A lone tryptophan stands out among the helix, strand and loop residues that form this site on a DUF2288 domain-containing protein from Desulfuromonadia.

Target sequence: MALREELAASVDEARWEWMRAHLERGGLIVVAADLDLAWAGERVAADDAATVGGWIESGKLAKPSTEQIAAWDAASDKRFRMLIVSPYILVQEME

Starting minibinder, 85 residues: QTFEEKVAIELTKKFYNQIKEFGRISENLFRSYRKKYPKAKSMLTQIYLAFFLAEDNPKLLDSIDIENLTFKKVKEWVEYVLSKQ

Predicted starting complex, target first:
């Protein structure tokens, strides 16, 4: 089974309060809602600088903004798709 | 004690030993447990996130009574670690 398929099986539902403690560690990466989380994880794990760099430049991958953190703190029941690709925790808002 | 509670205790002990022996926890072990024990996956994820923090702060491990570990102690330790930001 390809790494992408293994990562897709590892995507989990998570609450902001479980992940907030990791902000200071600097490992939280926000993934745009239109980007497949397992695909993003696979490209990060493969160290695909061209693809990942393109996503960073287009805003599909980013650190949490101050505005996002404040919104998530205010909406404590917010849920996320989460995928751990050490040392990163990839997070994607659920709607 | 349910089977899922025993699984959570088991993973906690394995991560404890990995930090003590190697200074870090295994992502592959976590994924294996989540795949094998899907009914426990929320608790396993929280355990993993807590130990991911403990990699950088080994003193968090000092409060774990590893010799007499119960599921209640696992839950309390995980909640403590994840709430302490």

All structures and binding verdicts here are computed predictions, untested by experiment. Each mutant is built from and compared with the incumbent, the best design so far, and its substitutions carry forward only if it takes over that role.

## Mutant 1: R34Y

Problem: Binder R34, on helix 2, salt-bridges target D12, touches S10 and hydrogen-bonds to the A9 and V11 backbone. What's the likely effect of R34Y?

Solution: Likely no real change, so the start remains the incumbent. Tyrosine touches and hydrogen-bonds to D12, perhaps offsetting the lost contacts.

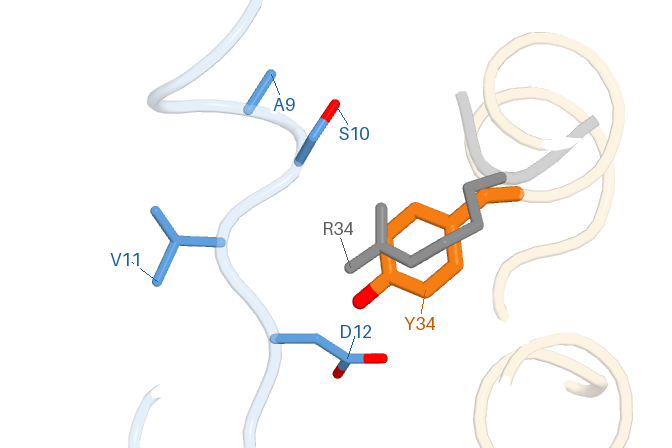
R34Y, with the old side chain gray, the new one orange, and target A9, S10, V11 and D12 blue. These views use one predicted model apiece and draw its polar contacts as dashes; the text follows the consensus of the predictions, so the two can differ.

## Mutant 2: F52M

Problem: Binder F52, on helix 3, lies against target H22, R25, S86, P87 and I89. Would you expect F52M to loosen the binder's hold?

Solution: No, the predicted hold tightens greatly, making this the incumbent. Methionine trades R25 and S86 for target I84, while binder E27 and Y48 gain hydrogen bonds to S86. A flexible chain probably fits this largely nonpolar patch better than a ring.

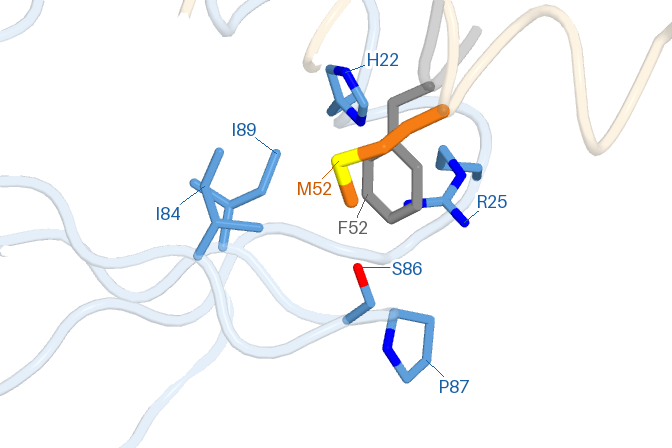
F52M among target H22, I84, P87 and I89.

## Mutant 3: L49V

Problem: Binder L49, on helix 3, nestles among target W18, H22, I84 and I89. What's the binding verdict on L49V?

Solution: Unfavorable: far weaker predicted binding. Only this residue's backbone hydrogen bond to H22 survives, suggesting valine is too short to fill the space.

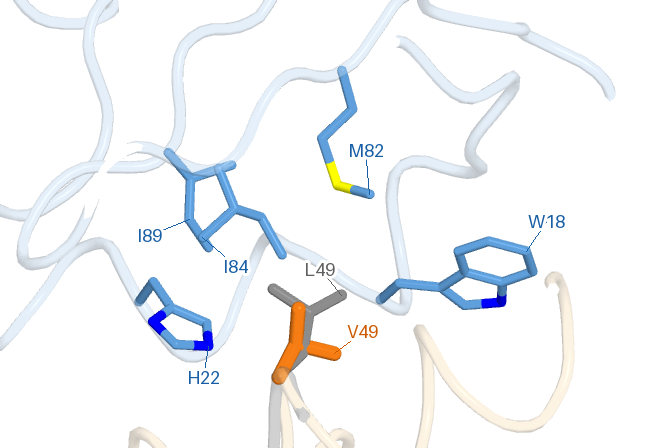
L49V beside target W18, H22, I84 and I89.

## Mutant 4: Q46V and M52Y

Problem: On binder helix 3, Q46 touches target W18, and M52 meets target H22, I84, P87 and I89. What's the likely effect of Q46V with M52Y?

Solution: Likely a large loss in binding. Valine keeps W18; tyrosine adds hydrogen bonds with target R25 and P87 but loses I84. The ring may fit poorly, though neither substitution is tested alone.

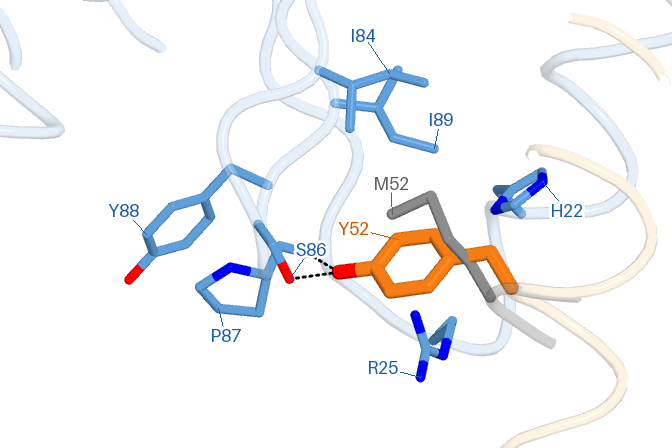
M52Y near target H22, R25, I84 and P87.

## Mutant 5: R31W

Problem: Binder R31, on helix 2, hydrogen-bonds to the backbone of target I84. Would you expect R31W to loosen the hold?

Solution: Yes, it is predicted to loosen. Tryptophan rests against target S10 and I84 without that bond, and binder E27 loses contacts with target V85 and S86. The bulky ring may unsettle this polar network.

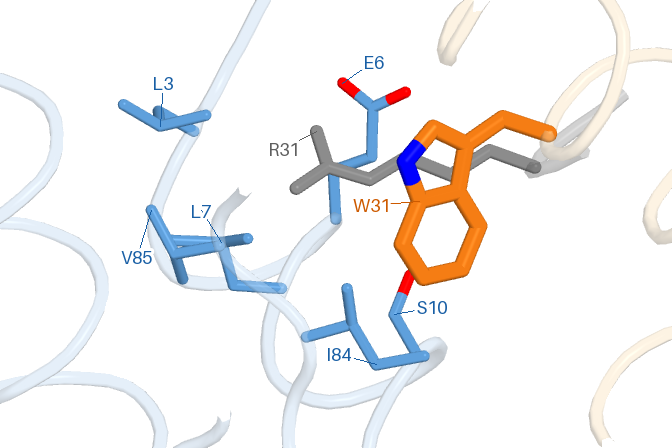
R31W alongside target S10, I84 and V85.

## Mutant 6: T45Y and L53Q

Problem: On binder helix 3, T45 hydrogen-bonds to target D12, and L53 touches target A21, H22 and R25. What's the verdict on T45Y with L53Q?

Solution: Unfavorable: much weaker modelled binding. Tyrosine reaches target S10, D12, M82 and I84, while glutamine bonds to the A21 backbone and leaves R25. Crowding at 45 or polarity at 53 could be responsible.

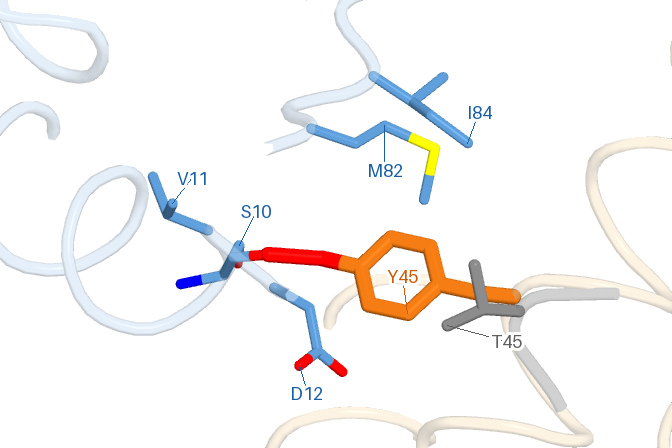
T45Y with target S10, D12, M82 and I84.

## Mutant 7: R34S and M52Y

Problem: Binder R34 engages target A9 through D12, and binder M52 sits against target H22, I84, P87 and I89. What's the likely effect of R34S with M52Y?

Solution: Likely a steep loss. Serine makes no lasting contact, and tyrosine again gains hydrogen bonds but gives up I84. Losing the D12 salt bridge and introducing the ring may both contribute.

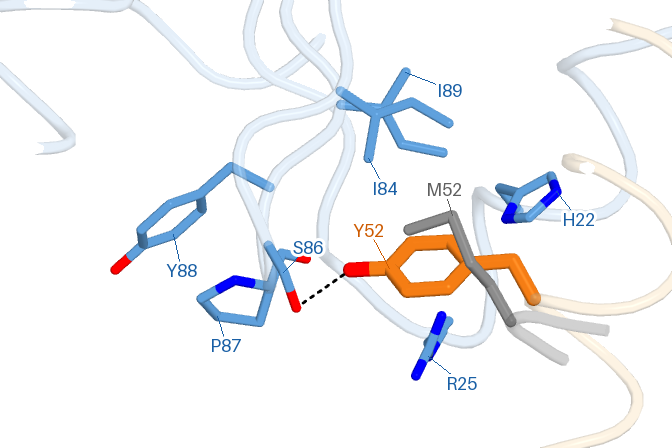
M52Y amid target H22, R25, S86 and P87.

## Mutant 8: T45I

Problem: Binder T45 offers target D12 a hydrogen bond. Would you expect T45I to loosen the hold?

Solution: No, the predicted hold tightens, and this mutant becomes the incumbent. Isoleucine leans against target D12 and W18. Covering the tryptophan with a compact nonpolar group seems worth more than the hydrogen bond.

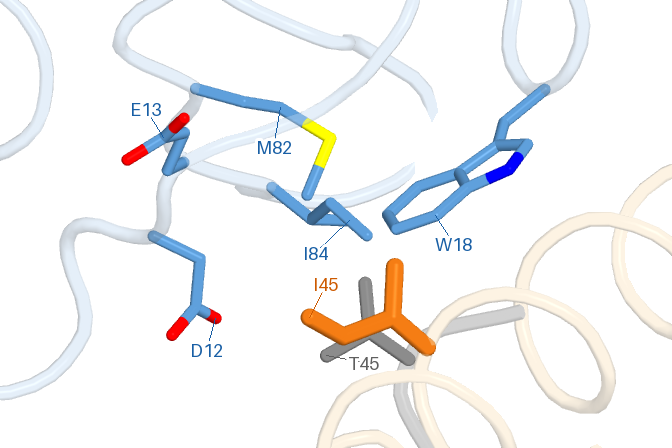
T45I next to target D12, W18 and M82.

## Mutant 9: E27V and K41H

Problem: Binder E27, on helix 2, lies along target I84 through S86 and hydrogen-bonds to S86. Binder K41, on helix 3, salt-bridges target D12. What's the verdict on E27V with K41H?

Solution: Unfavorable: weaker computed binding. Valine finds no stable partner, and histidine replaces the salt bridge with a hydrogen bond. Either change could explain the decline.

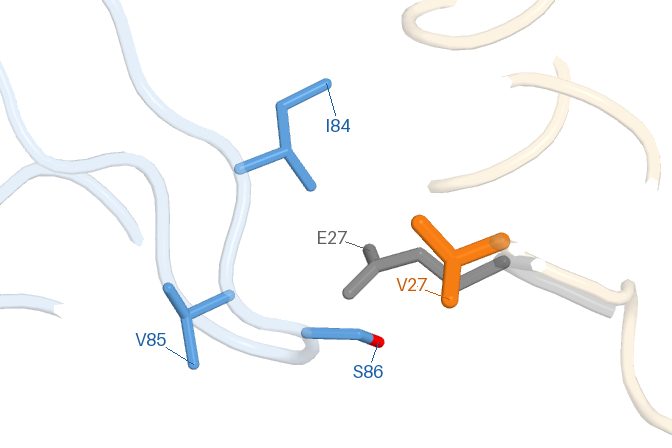
E27V opposite target I84, V85 and S86.

## Mutant 10: K41N and L53Y

Problem: Binder K41 pairs with target D12, and binder L53 contacts target A21, H22 and R25. What's the likely effect of K41N with L53Y?

Solution: Likely a loss. Asparagine only hydrogen-bonds to D12, while tyrosine exchanges H22 and R25 for target E24. The missing charge may matter, but its effect cannot be separated from the ring's.

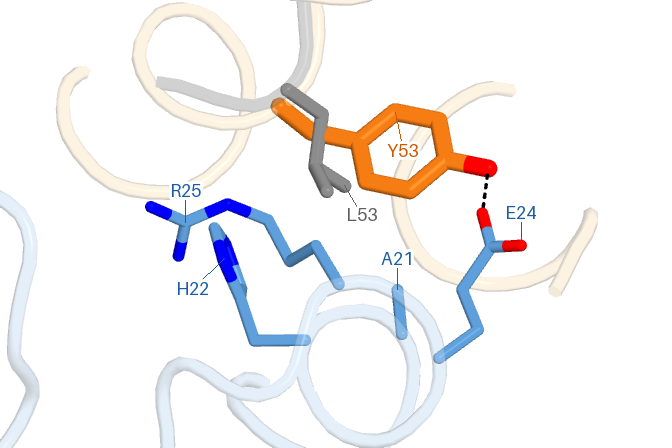
L53Y by target A21, H22, E24 and R25.

## Mutant 11: I45K

Problem: Binder I45 rests on target D12 and W18. Would you expect I45K to loosen the hold?

Solution: Yes, the modelled hold loosens sharply. Lysine salt-bridges D12 and reaches target S10 and M82, but leaves W18. The new charge pair probably cannot repay the lost nonpolar cover.

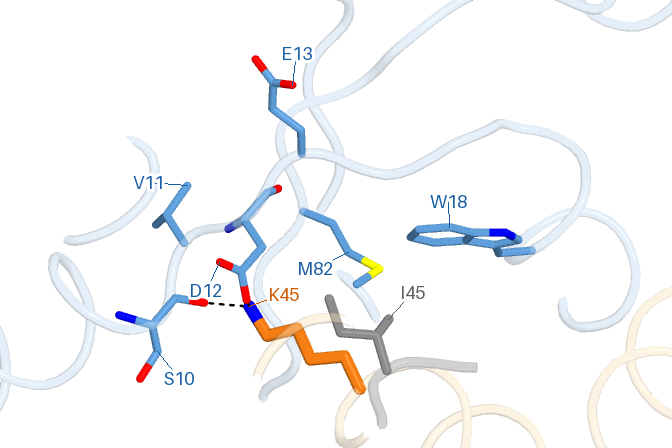
I45K among target S10, D12, W18 and M82.

## Mutant 12: M52A

Problem: Binder M52 fits against target H22, I84, P87 and I89. What's the verdict on M52A?

Solution: Unfavorable: weaker predicted binding. Those contacts vanish, and alanine makes only a backbone hydrogen bond to target R25. Although binder E55 gains a salt bridge to R25, the nonpolar patch is presumably left underfilled.

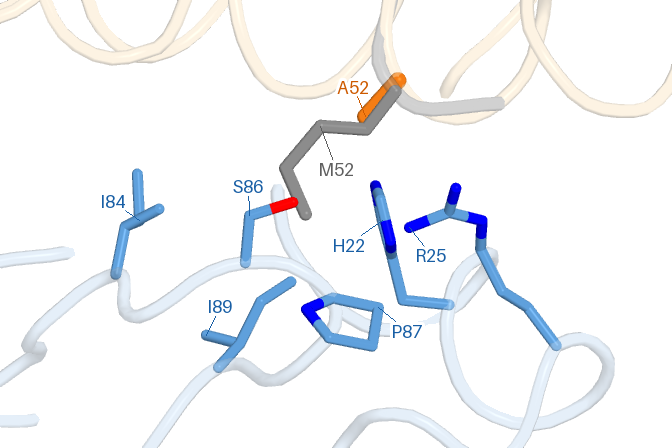
M52A near target H22, R25, I84 and I89.

## Mutant 13: Y48F

Problem: Binder Y48, on helix 3, touches target I84 and hydrogen-bonds to S86. What's the likely effect of Y48F?

Solution: Likely no real change, so tyrosine stays. Phenylalanine keeps the I84 contact, and the hydroxyl's bond appears dispensable.

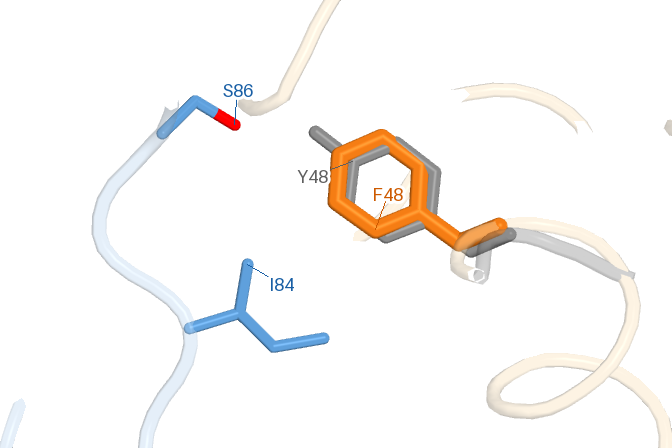
Y48F beside target I84 and S86.

## Mutant 14: K41E

Problem: Binder K41 lies against target D12 in a salt bridge. Would you expect K41E to loosen the hold?

Solution: Yes, it is predicted to loosen greatly. Glutamate has no persistent target contact, probably because it and D12, both negative, repel each other.

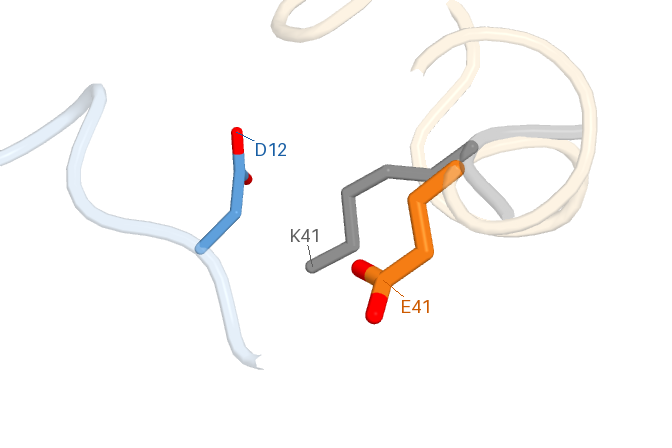
K41E with target D12.

## Mutant 15: E27L and D56F

Problem: Binder E27 contacts target I84 through S86, and binder D56, on helix 3, salt-bridges target R25. What's the verdict on E27L with D56F?

Solution: Unfavorable: far weaker computed binding. The binder shifts, with leucine grazing target I56 and phenylalanine meeting target L23 and G26. Replacing both charges with nonpolar groups may encourage a poorer placement.

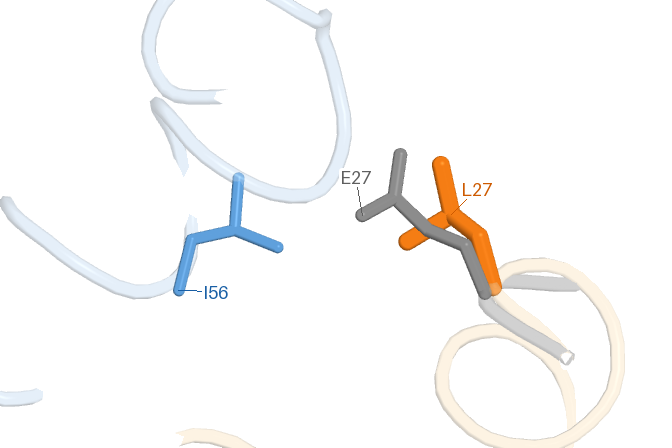
E27L near target I56, with the old binder overlaid on the new pose.

## Mutant 16: R34Y and L53E

Problem: Binder R34 spans target A9 through D12, while binder L53 touches target A21, H22 and R25. What's the likely effect of R34Y with L53E?

Solution: Likely a large loss. The binder cannot be placed reliably, so contacts offer no explanation. Suspicion falls on L53E because R34Y alone changes little, albeit in an earlier design.

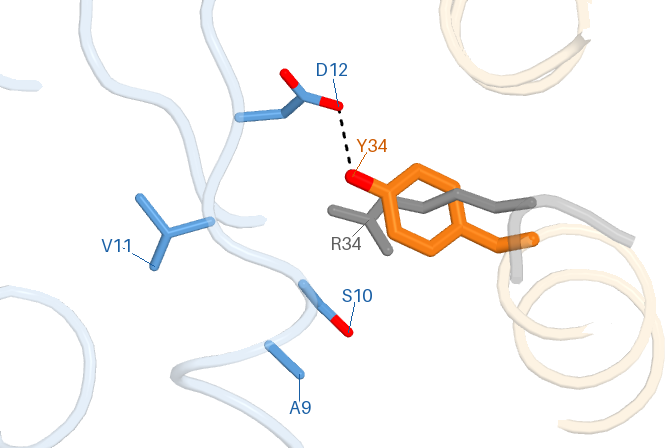
R34Y with target A9 through D12.

## Mutant 17: R34K and K84L

Problem: Binder R34 salt-bridges target D12 and bonds to the A9 and V11 backbone; binder K84, in a loop, has no regular target partner. Would you expect R34K with K84L to loosen the hold?

Solution: No, the predicted hold tightens, and both enter the incumbent. Lysine keeps the salt bridge and bonds to the target S10 backbone, leucine just brushes target A21, and binder F30 gains contact with target I84. Neither substitution can be credited alone.

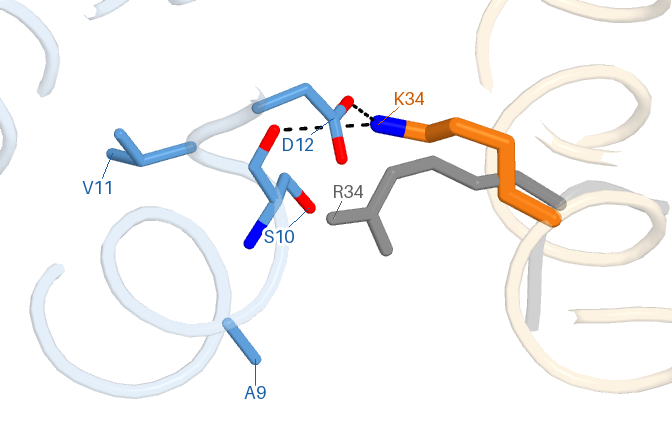
R34K alongside target A9 through D12.

## Mutant 18: D56G

Problem: Binder D56 forms a salt bridge with target R25. What's the verdict on D56G?

Solution: Indifferent: no real change is predicted, and aspartate stays. Glycine loses the contact, suggesting this bridge contributes little.

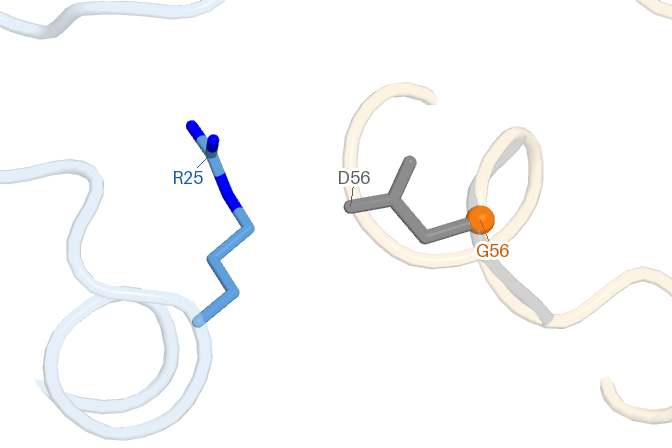
D56G opposite target R25.

## Mutant 19: E27L and S42E

Problem: Binder E27 touches target I84 and V85 and hydrogen-bonds to S86; binder S42, on helix 3, skims target W18. What's the likely effect of E27L with S42E?

Solution: Likely no real change, so the incumbent stands. Leucine keeps I84 and V85 but loses S86, while glutamate settles against W18. Gain and loss may cancel, or both may be minor.

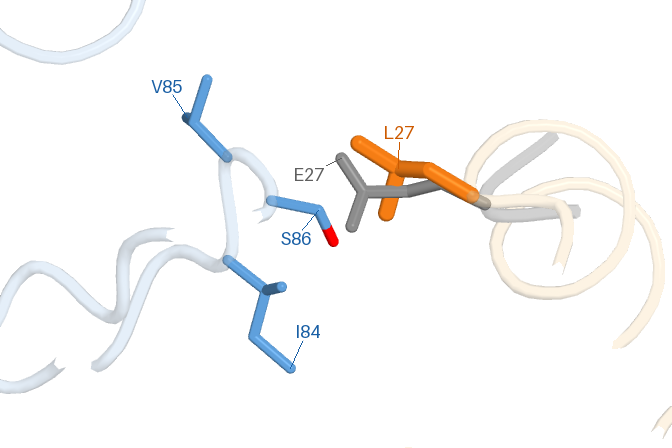
E27L beside target I84, V85 and S86.

## What the predictions favor

The best design overall is mutant 17, which carries R34K, T45I, F52M and K84L. Its interface is confidently modelled, and its predicted binding is far better than the start's.

Final sequence: QTFEEKVAIELTKKFYNQIKEFGRISENLFRSYKKKYPKAKSMLIQIYLAFMLAEDNPKLLDSIDIENLTFKKVKEWVEYVLSLQ

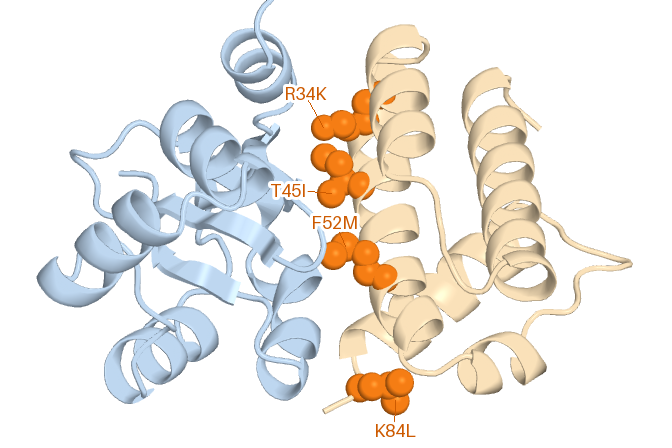
The final complex, with the target pale blue, the binder pale orange and side chains that differ from the start as orange spheres.

The predictions favor a well-fitted nonpolar face on binder helix 3: isoleucine at 45 against target W18, with leucine at 49 and methionine at 52 against target H22, I84 and I89. Leucine at 53 is worth keeping, though its replacements appear only in pairs. Around this core, the favored design points lysines at 34 and 41 toward target D12, while binder R31 and E27 hydrogen-bond to target I84 and S86, respectively. The binder's hydroxyl at 48 and salt bridge at 56 look optional.

The changes to avoid are a negative charge at 41, lysine at 45, tryptophan at 31, short side chains at 49 or 52, and probably any ring at 52. In the core, this target appears to reward a snug nonpolar fit over extra polar bonds.